The starting design is a nanobody modelled against a MIP18 family-like domain-containing protein from the Bacteroidota/Chlorobiota group, with CDR2 resting on a target loop and CDR3 lying along a helix. The structures are predictions, and every ranking is computed from them rather than measured.

Target sequence: MDDSQPSSAERAQDSSTSQPAEVQVGSRTITVETELEVRLWEALKQCYDPEIPVNIVDLGLVYNLNLDEVIPGEANVFVTMTLTAPGCGMGPMIAADVRRRVQQVRGVQNVKVDLVFEPSWNPAMMSEAAKLMLNFG

Starting nanobody: EVQLVESGGGLVQPGRSLTLSCAASGFTISGSLMGWYRQAPGKQRELVAAIFGAGAMYADSVKGRFTISRDNAKNSIYLQMNSLRPEDTALYYCAALDSPKDKVYWGQGTQVTVSS

A model of the two together, with the target as the first chain:
């Protein structure tokens, strides 16, 4: 009676090759499960703070990205974000740019962008590389 | 292995110009945050200019005199330094942000000395 080791190993290897992607979001590393989420984070990295010339994701300005799947392959997207300088008059313009860029991602149905100021942004929320390049400590 | 190699530094008189170059290898600079930094003896390293997406940023002390640019075909960035002053004397470094890896690459630096 031969043991069919190859079949079991092949299934285990198939499972081990289906790894979720990791995305650096400010000082955090998060795990994303879907290609849509990867594309959303990539789109958000094209949005910039007007006072600090780094994308809003590396700055740690995006607090949450939530998806609510409406049908397979389509989702409503909710972005919660802040600014480096509360009281800046550019807030509505930045939020509109974020909404526009997120809306252009394939699979996005509706977008809501909330600008919040709690918790307050601080430099520790930036990615380590961004802190180093911008000389924040 | 990623390397950033600066060149173009030297000794120049006040009011003159220099162009610094930074050539990257092992890393594609297209779409990355890149910057020029400087450090004078006994002083902290400071950002001089950064280039990202379609935009650029400059330290206040160099606005209007320095211009950063990018050439993706040569995998290089440049710093055009006009109207140089003695206080621009420093070791100038190139740096690159690898956002996916959360890592900064630094060059070894090129010396700029502005003196009569």
């Amino acid at each position: 009676m031969d043991d069919s080791q190859p079949s079991s190993a092949e299934r285990a290897q198939d499972s081990s090759t289906s790894q979720p992607a990791e995305v650096q979001v400010g000082s955090r590393t998060i795990t994303v499960e879907t290609e849509l989420e990867v594309r959303l984070w990539e789109a958000l990295k094209q949005c910039y703070d007007p006072e600090i010339p780094v994308n809003i994701v590396d700055l740690g300005l995006v607090y949450n990205l939530n998806l609510d799947e409406v049908i397979p392959g389509e989702a409503n997207v909710f972005v919660t974000m802040t600014l480096t300088a509360p009281g800046c008059g550019m807030g509505p313009m930045i939020a509109a740019d974020v909404r526009r860029r997120v809306q252009q991602v394939r699979g996005v149905q509706n977008v809501k962008v909330d600008l919040v100021f709690e918790p307050s942004w601080n430099p520790a929320m930036m990615s380590e590389a961004a802190k180093l390049m911008l000389n924040f400590g | 292995e990623v390397q950033l190699v600066e060149s173009g530094g030297g000794l120049v008189q006040p009011g003159r110009s220099l162009t610094l170059s930074c050539a990257a290898s092992g890393f594609t600079i297209s779409g990355s945050l890149m910057g020029w930094y400087r450090q004078a003896p006994g002083k902290q390293r400071e950002l001089v200019a950064a280039i990202f997406g379609a935009g650029a940023m400059y330290a206040d002390s160099v606005k209007g005199r320095f211009t950063i640019s990018r050439d993706n075909a040569k995998n290089s960035i440049y710093l055009q330094m006009n109207s140089l002053r003695p206080e621009d004397t420093a070791l100038y470094y190139c740096a690159a942000l690898d956002s996916p890896k959360d890592k900064v690459y630094w060059g070894q630096g090129t010396q700029v000395t502005v003196s009569s």

Numbering runs sequentially along each chain and follows no antibody scheme. In CDR2, binder F52 lies against target Y48 and P53, and binder M57 also meets P53. Target M133, on the helix, touches L33 of CDR1 and framework Y37, which hydrogen-bonds to its backbone. The backbone of framework R45 bonds to target N135. CDR3 gathers L97, D102 and V104 around target A129, while its S99 hydrogen-bonds to target K45 and D58. Each variant is made from the best design so far, the parent sequence, and compared with it.

## L97W+D102R

Binder L97 rests on target A129. Binder D102 touches target Q24 and hydrogen-bonds to S127 and the backbone of E128 and A129. What happens when L97W+D102R enlarges both side chains and reverses a charge?

The variant ranks far worse, and the prediction cannot place it reliably. Aspartate suits the exposed backbone NH groups at the start of a helix, a role arginine cannot fill. That may explain the drop, though the tryptophan could also crowd the helix.

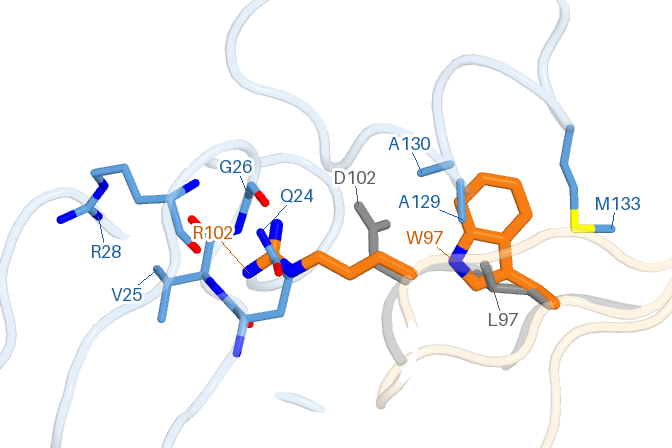
L97W+D102R overlaid on the parent's pose near target Q24, A129 and M133, with old side chains in gray, new ones in orange and target residues in blue. Here and below, any dashes link polar atoms that lie close in one sampled model; a bond that most other predictions lack is treated as absent in the text.

## L33K+F52N

Binder L33 contacts target M133, and binder F52 covers target Y48 and P53. Can the polar side chains of L33K+F52N do the same work?

This pair ranks far worse, with no dependable pose. Both swaps put groups that prefer water against largely nonpolar surfaces, so either could be responsible.

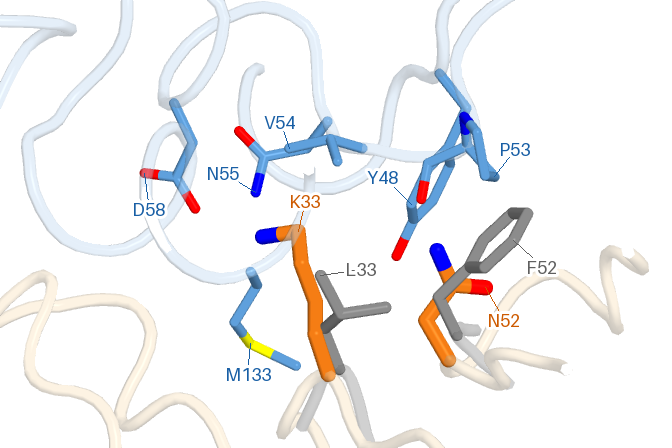
L33K+F52N overlaid on the parent's pose, beside target Y48, P53 and M133.

## S99Q+V104H

In CDR3, S99 bonds to target K45 and D58, while V104 sits against target A129 and L132. How does S99Q+V104H fare?

It ranks far below the parent sequence, and its placement is uncertain. Glutamine may be too long to reproduce the serine's bonds, and histidine may be too bulky and polar for the helix face.

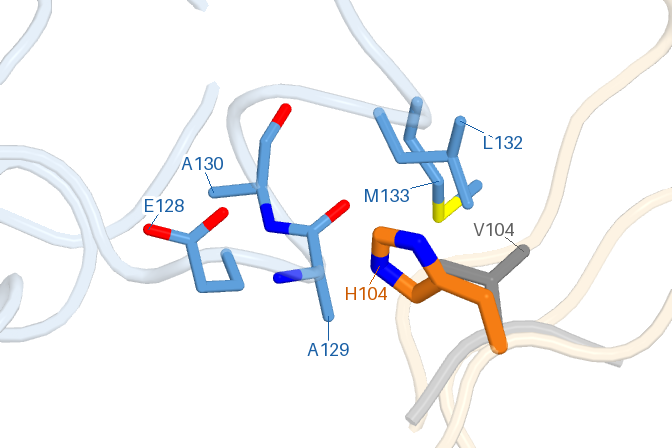
V104H superimposed on the parent's pose near target A129, L132 and M133.

## A96V+D102S

Binder A96 only grazes target M133, whereas binder D102 bonds to the target from S127 to A129. What comes of A96V+D102S, which adds bulk at one site and leaves a small hydroxyl at the other?

The ranking is far worse, and no convincing pose emerges. Serine can hydrogen-bond, but it lacks aspartate's reach and charge, which probably matter here. The valine might also disturb the base of CDR3.

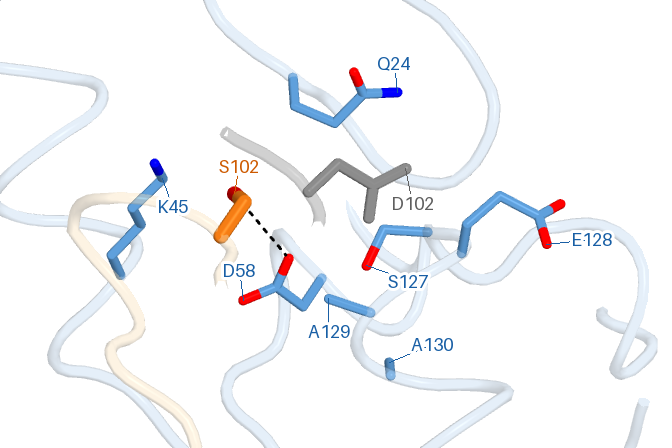
D102S with target Q24, S127, E128 and A129.

## G53M

G53 in CDR2 has no side chain and scarcely reaches target Y48. What does G53M do to the ranking?

This variant ranks far better and becomes the parent sequence. The methionine lies against target Y48, and neighbouring binder F52 gains contact with target N55. A flexible, sulfur-containing side chain suits an aromatic ring, so covering more of the tyrosine is the likely benefit.

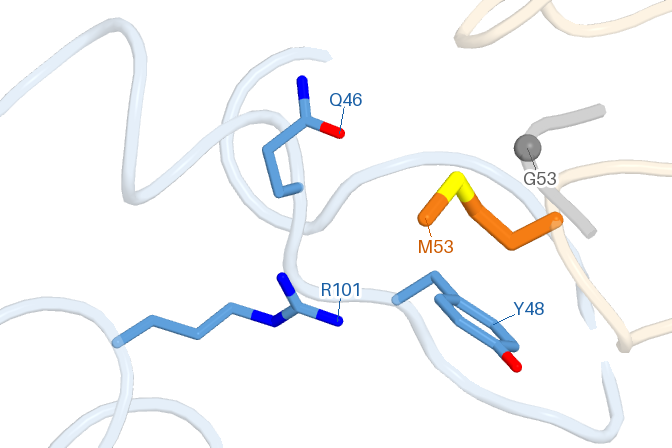
G53M with target Q46, Y48 and R101.

## D102L+K103L

Binder D102 still bonds to target S127 and the backbone of E128 and A129, while binder K103 brushes A129. Will this end of the helix take the two hydrophobic residues of D102L+K103L?

The result ranks far worse, with no trustworthy pose. Leucine's side chain cannot accept hydrogen bonds. Arginine, serine and leucine at binder position 102 all accompany large drops, which points to the aspartate, although each comes with a second swap.

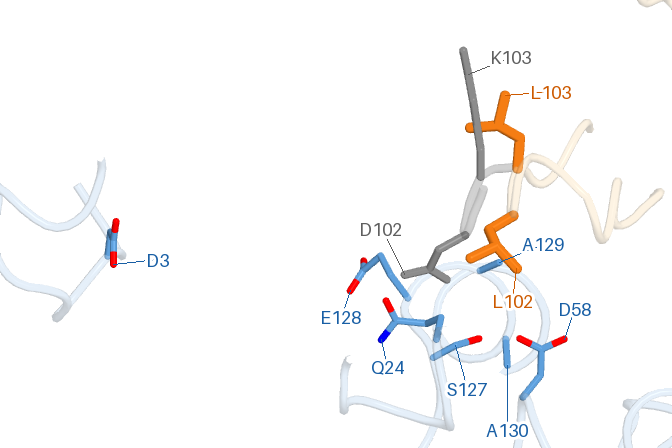
D102L+K103L near target Q24, S127, E128 and A129.

## M34V+G55A

Binder M34 is at the edge of contact with target M133, as is binder G55 with target Y48 and P53. Where does M34V+G55A land?

It ranks better, and both swaps are carried forward. Binder A55 now nestles against target Y48, P50 and P53, and binder L33 gains contact with P53. The new valine stays peripheral. A methyl group filling space among three rings is a plausible explanation, but the valine could contribute indirectly.

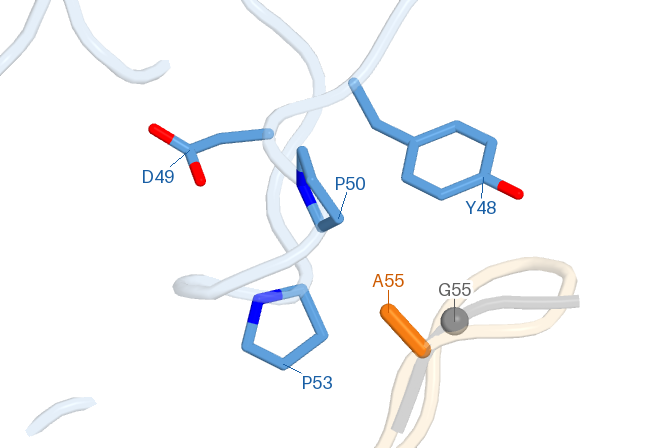
G55A among target Y48, P50 and P53.

## F52W+S99K

Binder F52 now spans target Y48, P53, V54 and N55, and binder S99 keeps its bonds to target K45 and D58. How do the larger ring and added positive charge of F52W+S99K compare?

Together they rank far worse, leaving the pose unresolved. Tryptophan may not fit the phenylalanine's space. Lysine could in principle pair with target D58, but it is much longer than serine and may be repelled by target K45.

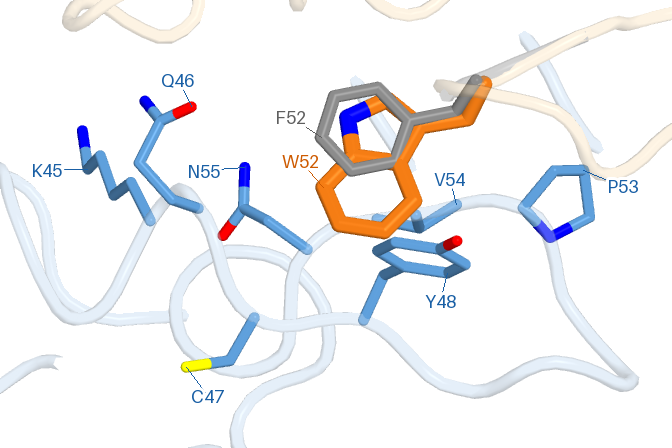
F52W laid over the parent's pose, with target Y48, P53, V54 and N55.

## V104M

Binder V104 touches A129, L132 and M133 on the target helix. What follows when V104M supplies a longer side chain that is still hydrophobic?

This swap alone ranks far worse, and the nanobody has no reliable placement. With polarity little changed, shape is the likely cause. The site seems to favor compact, branched valine, which also fits the earlier result with histidine.

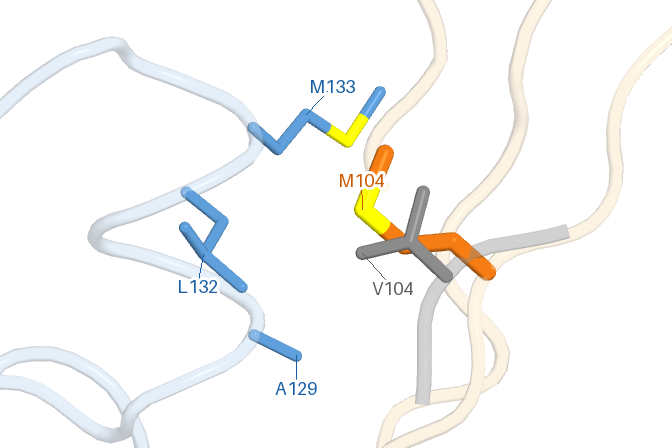
V104M beside target A129, L132 and M133.

## M57I

Binder M57 leans on target P53. Does the shorter, branched side chain of M57I make a difference?

The variant ranks about the same, so the parent sequence keeps methionine. Isoleucine preserves the proline contact, and binder A95 picks up target M133. Either hydrophobic shape apparently covers the proline well enough.

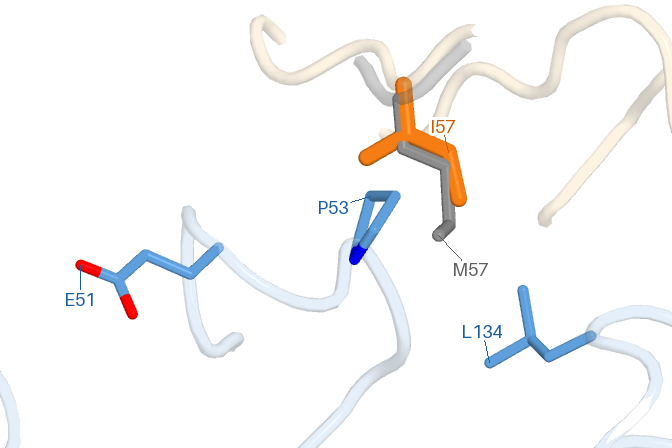
M57I with target E51, P53 and L134.

## F52Y

The ring of binder F52 sits among target Y48, P53, V54 and N55. What is the effect of the single hydroxyl added by F52Y?

It ranks worse. The tyrosine keeps those contacts and even adds a hydrogen bond to the backbone of target K45, so the contacts alone do not explain the decline. Perhaps the bond fails to repay the cost of taking the hydroxyl out of water.

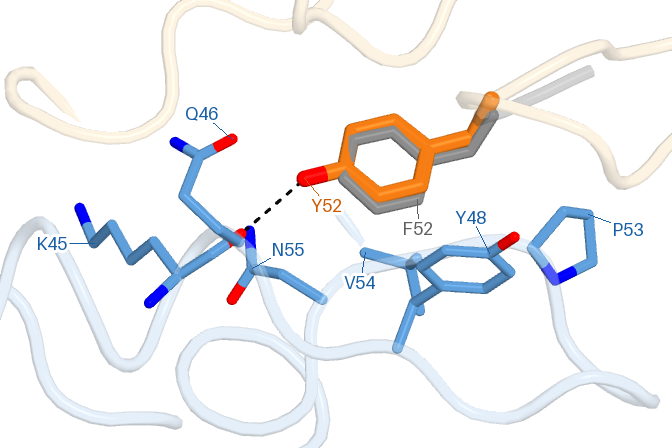
F52Y among target K45, Y48, P53, V54 and N55.

## M53A+K103L

Binder M53 lies across target Q46 and Y48, while binder K103 hardly meets target A129. Which way does M53A+K103L move the ranking?

The pair ranks worse than the parent sequence. Alanine still touches target Y48 but no longer reaches Q46, and binder F52 loses target V54, although binder D102 gains packing against target A129. Reduced coverage of the target fits methionine's earlier advantage over glycine, but a cost from K103L cannot be excluded.

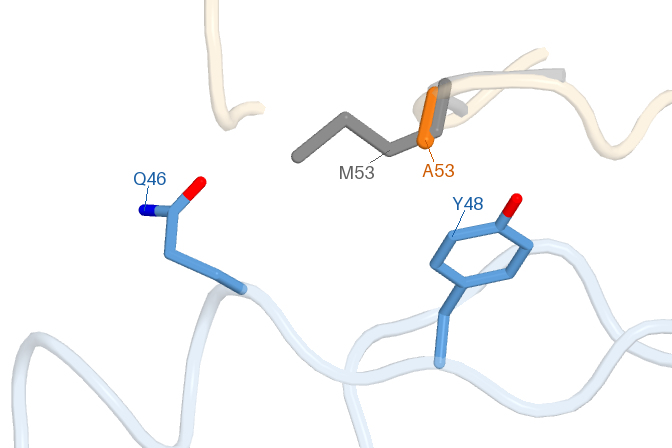
M53A next to target Q46 and Y48.

## L33I+V34L

In CDR1, L33 contacts target P53 and M133, and V34 only skims target M133. How does L33I+V34L, which reshapes both hydrophobic side chains, turn out?

This variant ranks worse. Binder I33 keeps target M133 and trades P53 for V54, while binder L34 remains marginal. The contacts offer no clear cause, though branching next to the backbone at position 33 might fit awkwardly.

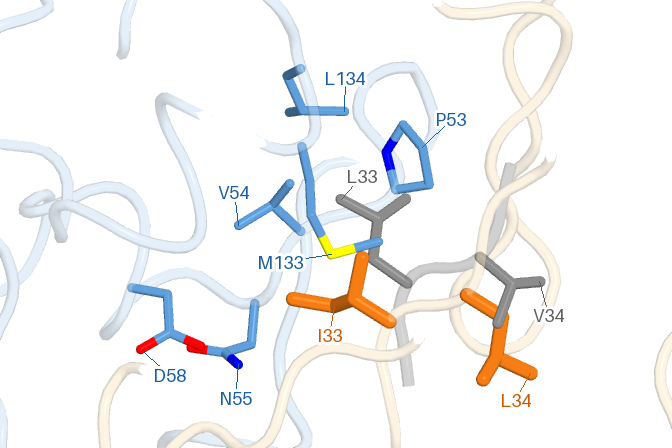
L33I+V34L with target P53, V54 and M133.

## L33A+A56W

Binder L33 bridges target P53 and M133, and binder A56 makes only glancing contact with P53. What if L33A+A56W shrinks the first and enlarges the second?

The combination ranks better and becomes the parent sequence. Binder A33 touches target V54 in place of the leucine's partners, while the tryptophan merely brushes target P50, E51 and P53. Binder A50 and A54 gain contacts with target P53 and Y48, respectively. Less bulk at position 33 may let CDR2 settle closer, but neither swap is tested alone.

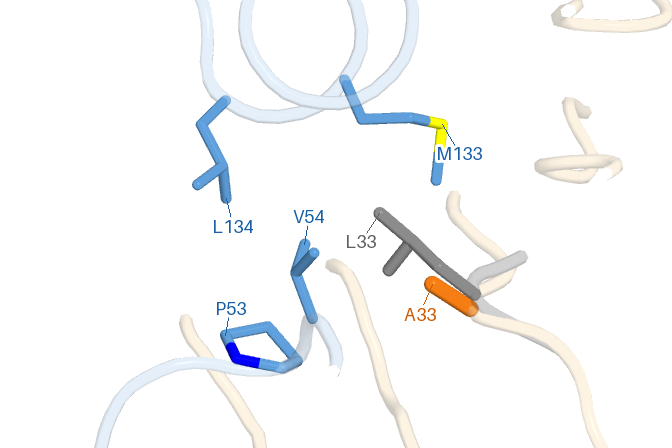
L33A near target P53, V54 and M133.

## G31L+A55K

Binder G31 just reaches target Q46, and binder A55 sits among target Y48, P50 and P53. With acidic target E51 nearby, how does G31L+A55K rank?

It ranks far worse, and the parent sequence stands. The leucine finds no consistent partner. The lysine keeps alanine's contacts, adds target E51 and bonds to the backbone of target P50. Elsewhere, however, binder A50, A54 and V104 lose their contacts with target P53, Y48 and M133, respectively. The added bulk may shift the nanobody, so that a local gain costs packing across the interface.

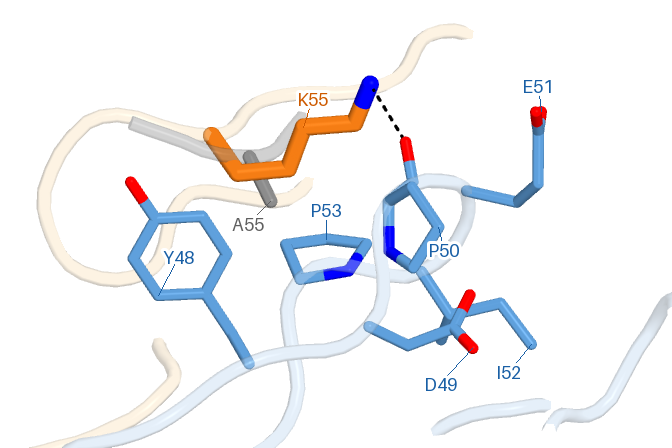
A55K alongside target Y48, P50, E51 and P53.

## The resulting design and its interface

The best design overall carries L33A+M34V+G53M+G55A+A56W. It ranks far better than the start, and its interface is predicted with confidence.

Final nanobody: EVQLVESGGGLVQPGRSLTLSCAASGFTISGSAVGWYRQAPGKQRELVAAIFMAAWMYADSVKGRFTISRDNAKNSIYLQMNSLRPEDTALYYCAALDSPKDKVYWGQGTQVTVSS

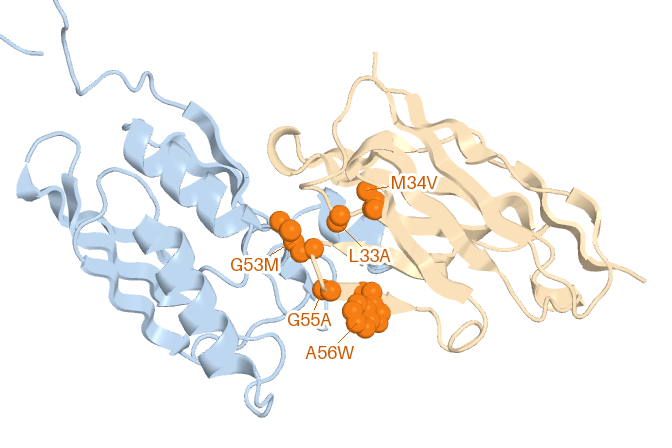
The whole final complex, with the target in pale blue, the binder in pale orange and side chains that differ from the start as orange spheres.

On the target loop around Y48 and P53, the predictions favor close, mostly nonpolar packing. That means phenylalanine at binder position 52, methionine at 53, alanine at 55, and methionine or isoleucine at 57, with alanines at 33, 50 and 54 completing the surface. Of the retained swaps, only G53M shows its benefit in isolation.

Along the target stretch from S127 to M133, the predictions favor keeping binder D102 to accept hydrogen bonds at the start of the helix. Binder L97, V104 and framework W106 cover the helix's hydrophobic face, and binder Y37 bonds to its backbone. Nearby, small polar S99 of the binder reaches target K45 and D58.

The clearest swaps to avoid are V104M and F52Y, each of which ranks worse on its own. Paired swaps also argue, less directly, against replacing binder D102, enlarging positions 97 or 99, or putting lysine at 33 or 55. In these models, an extra hydrogen bond is no guarantee of a better rank, and the target favors side chains sized to keep both its loop and its helix in contact.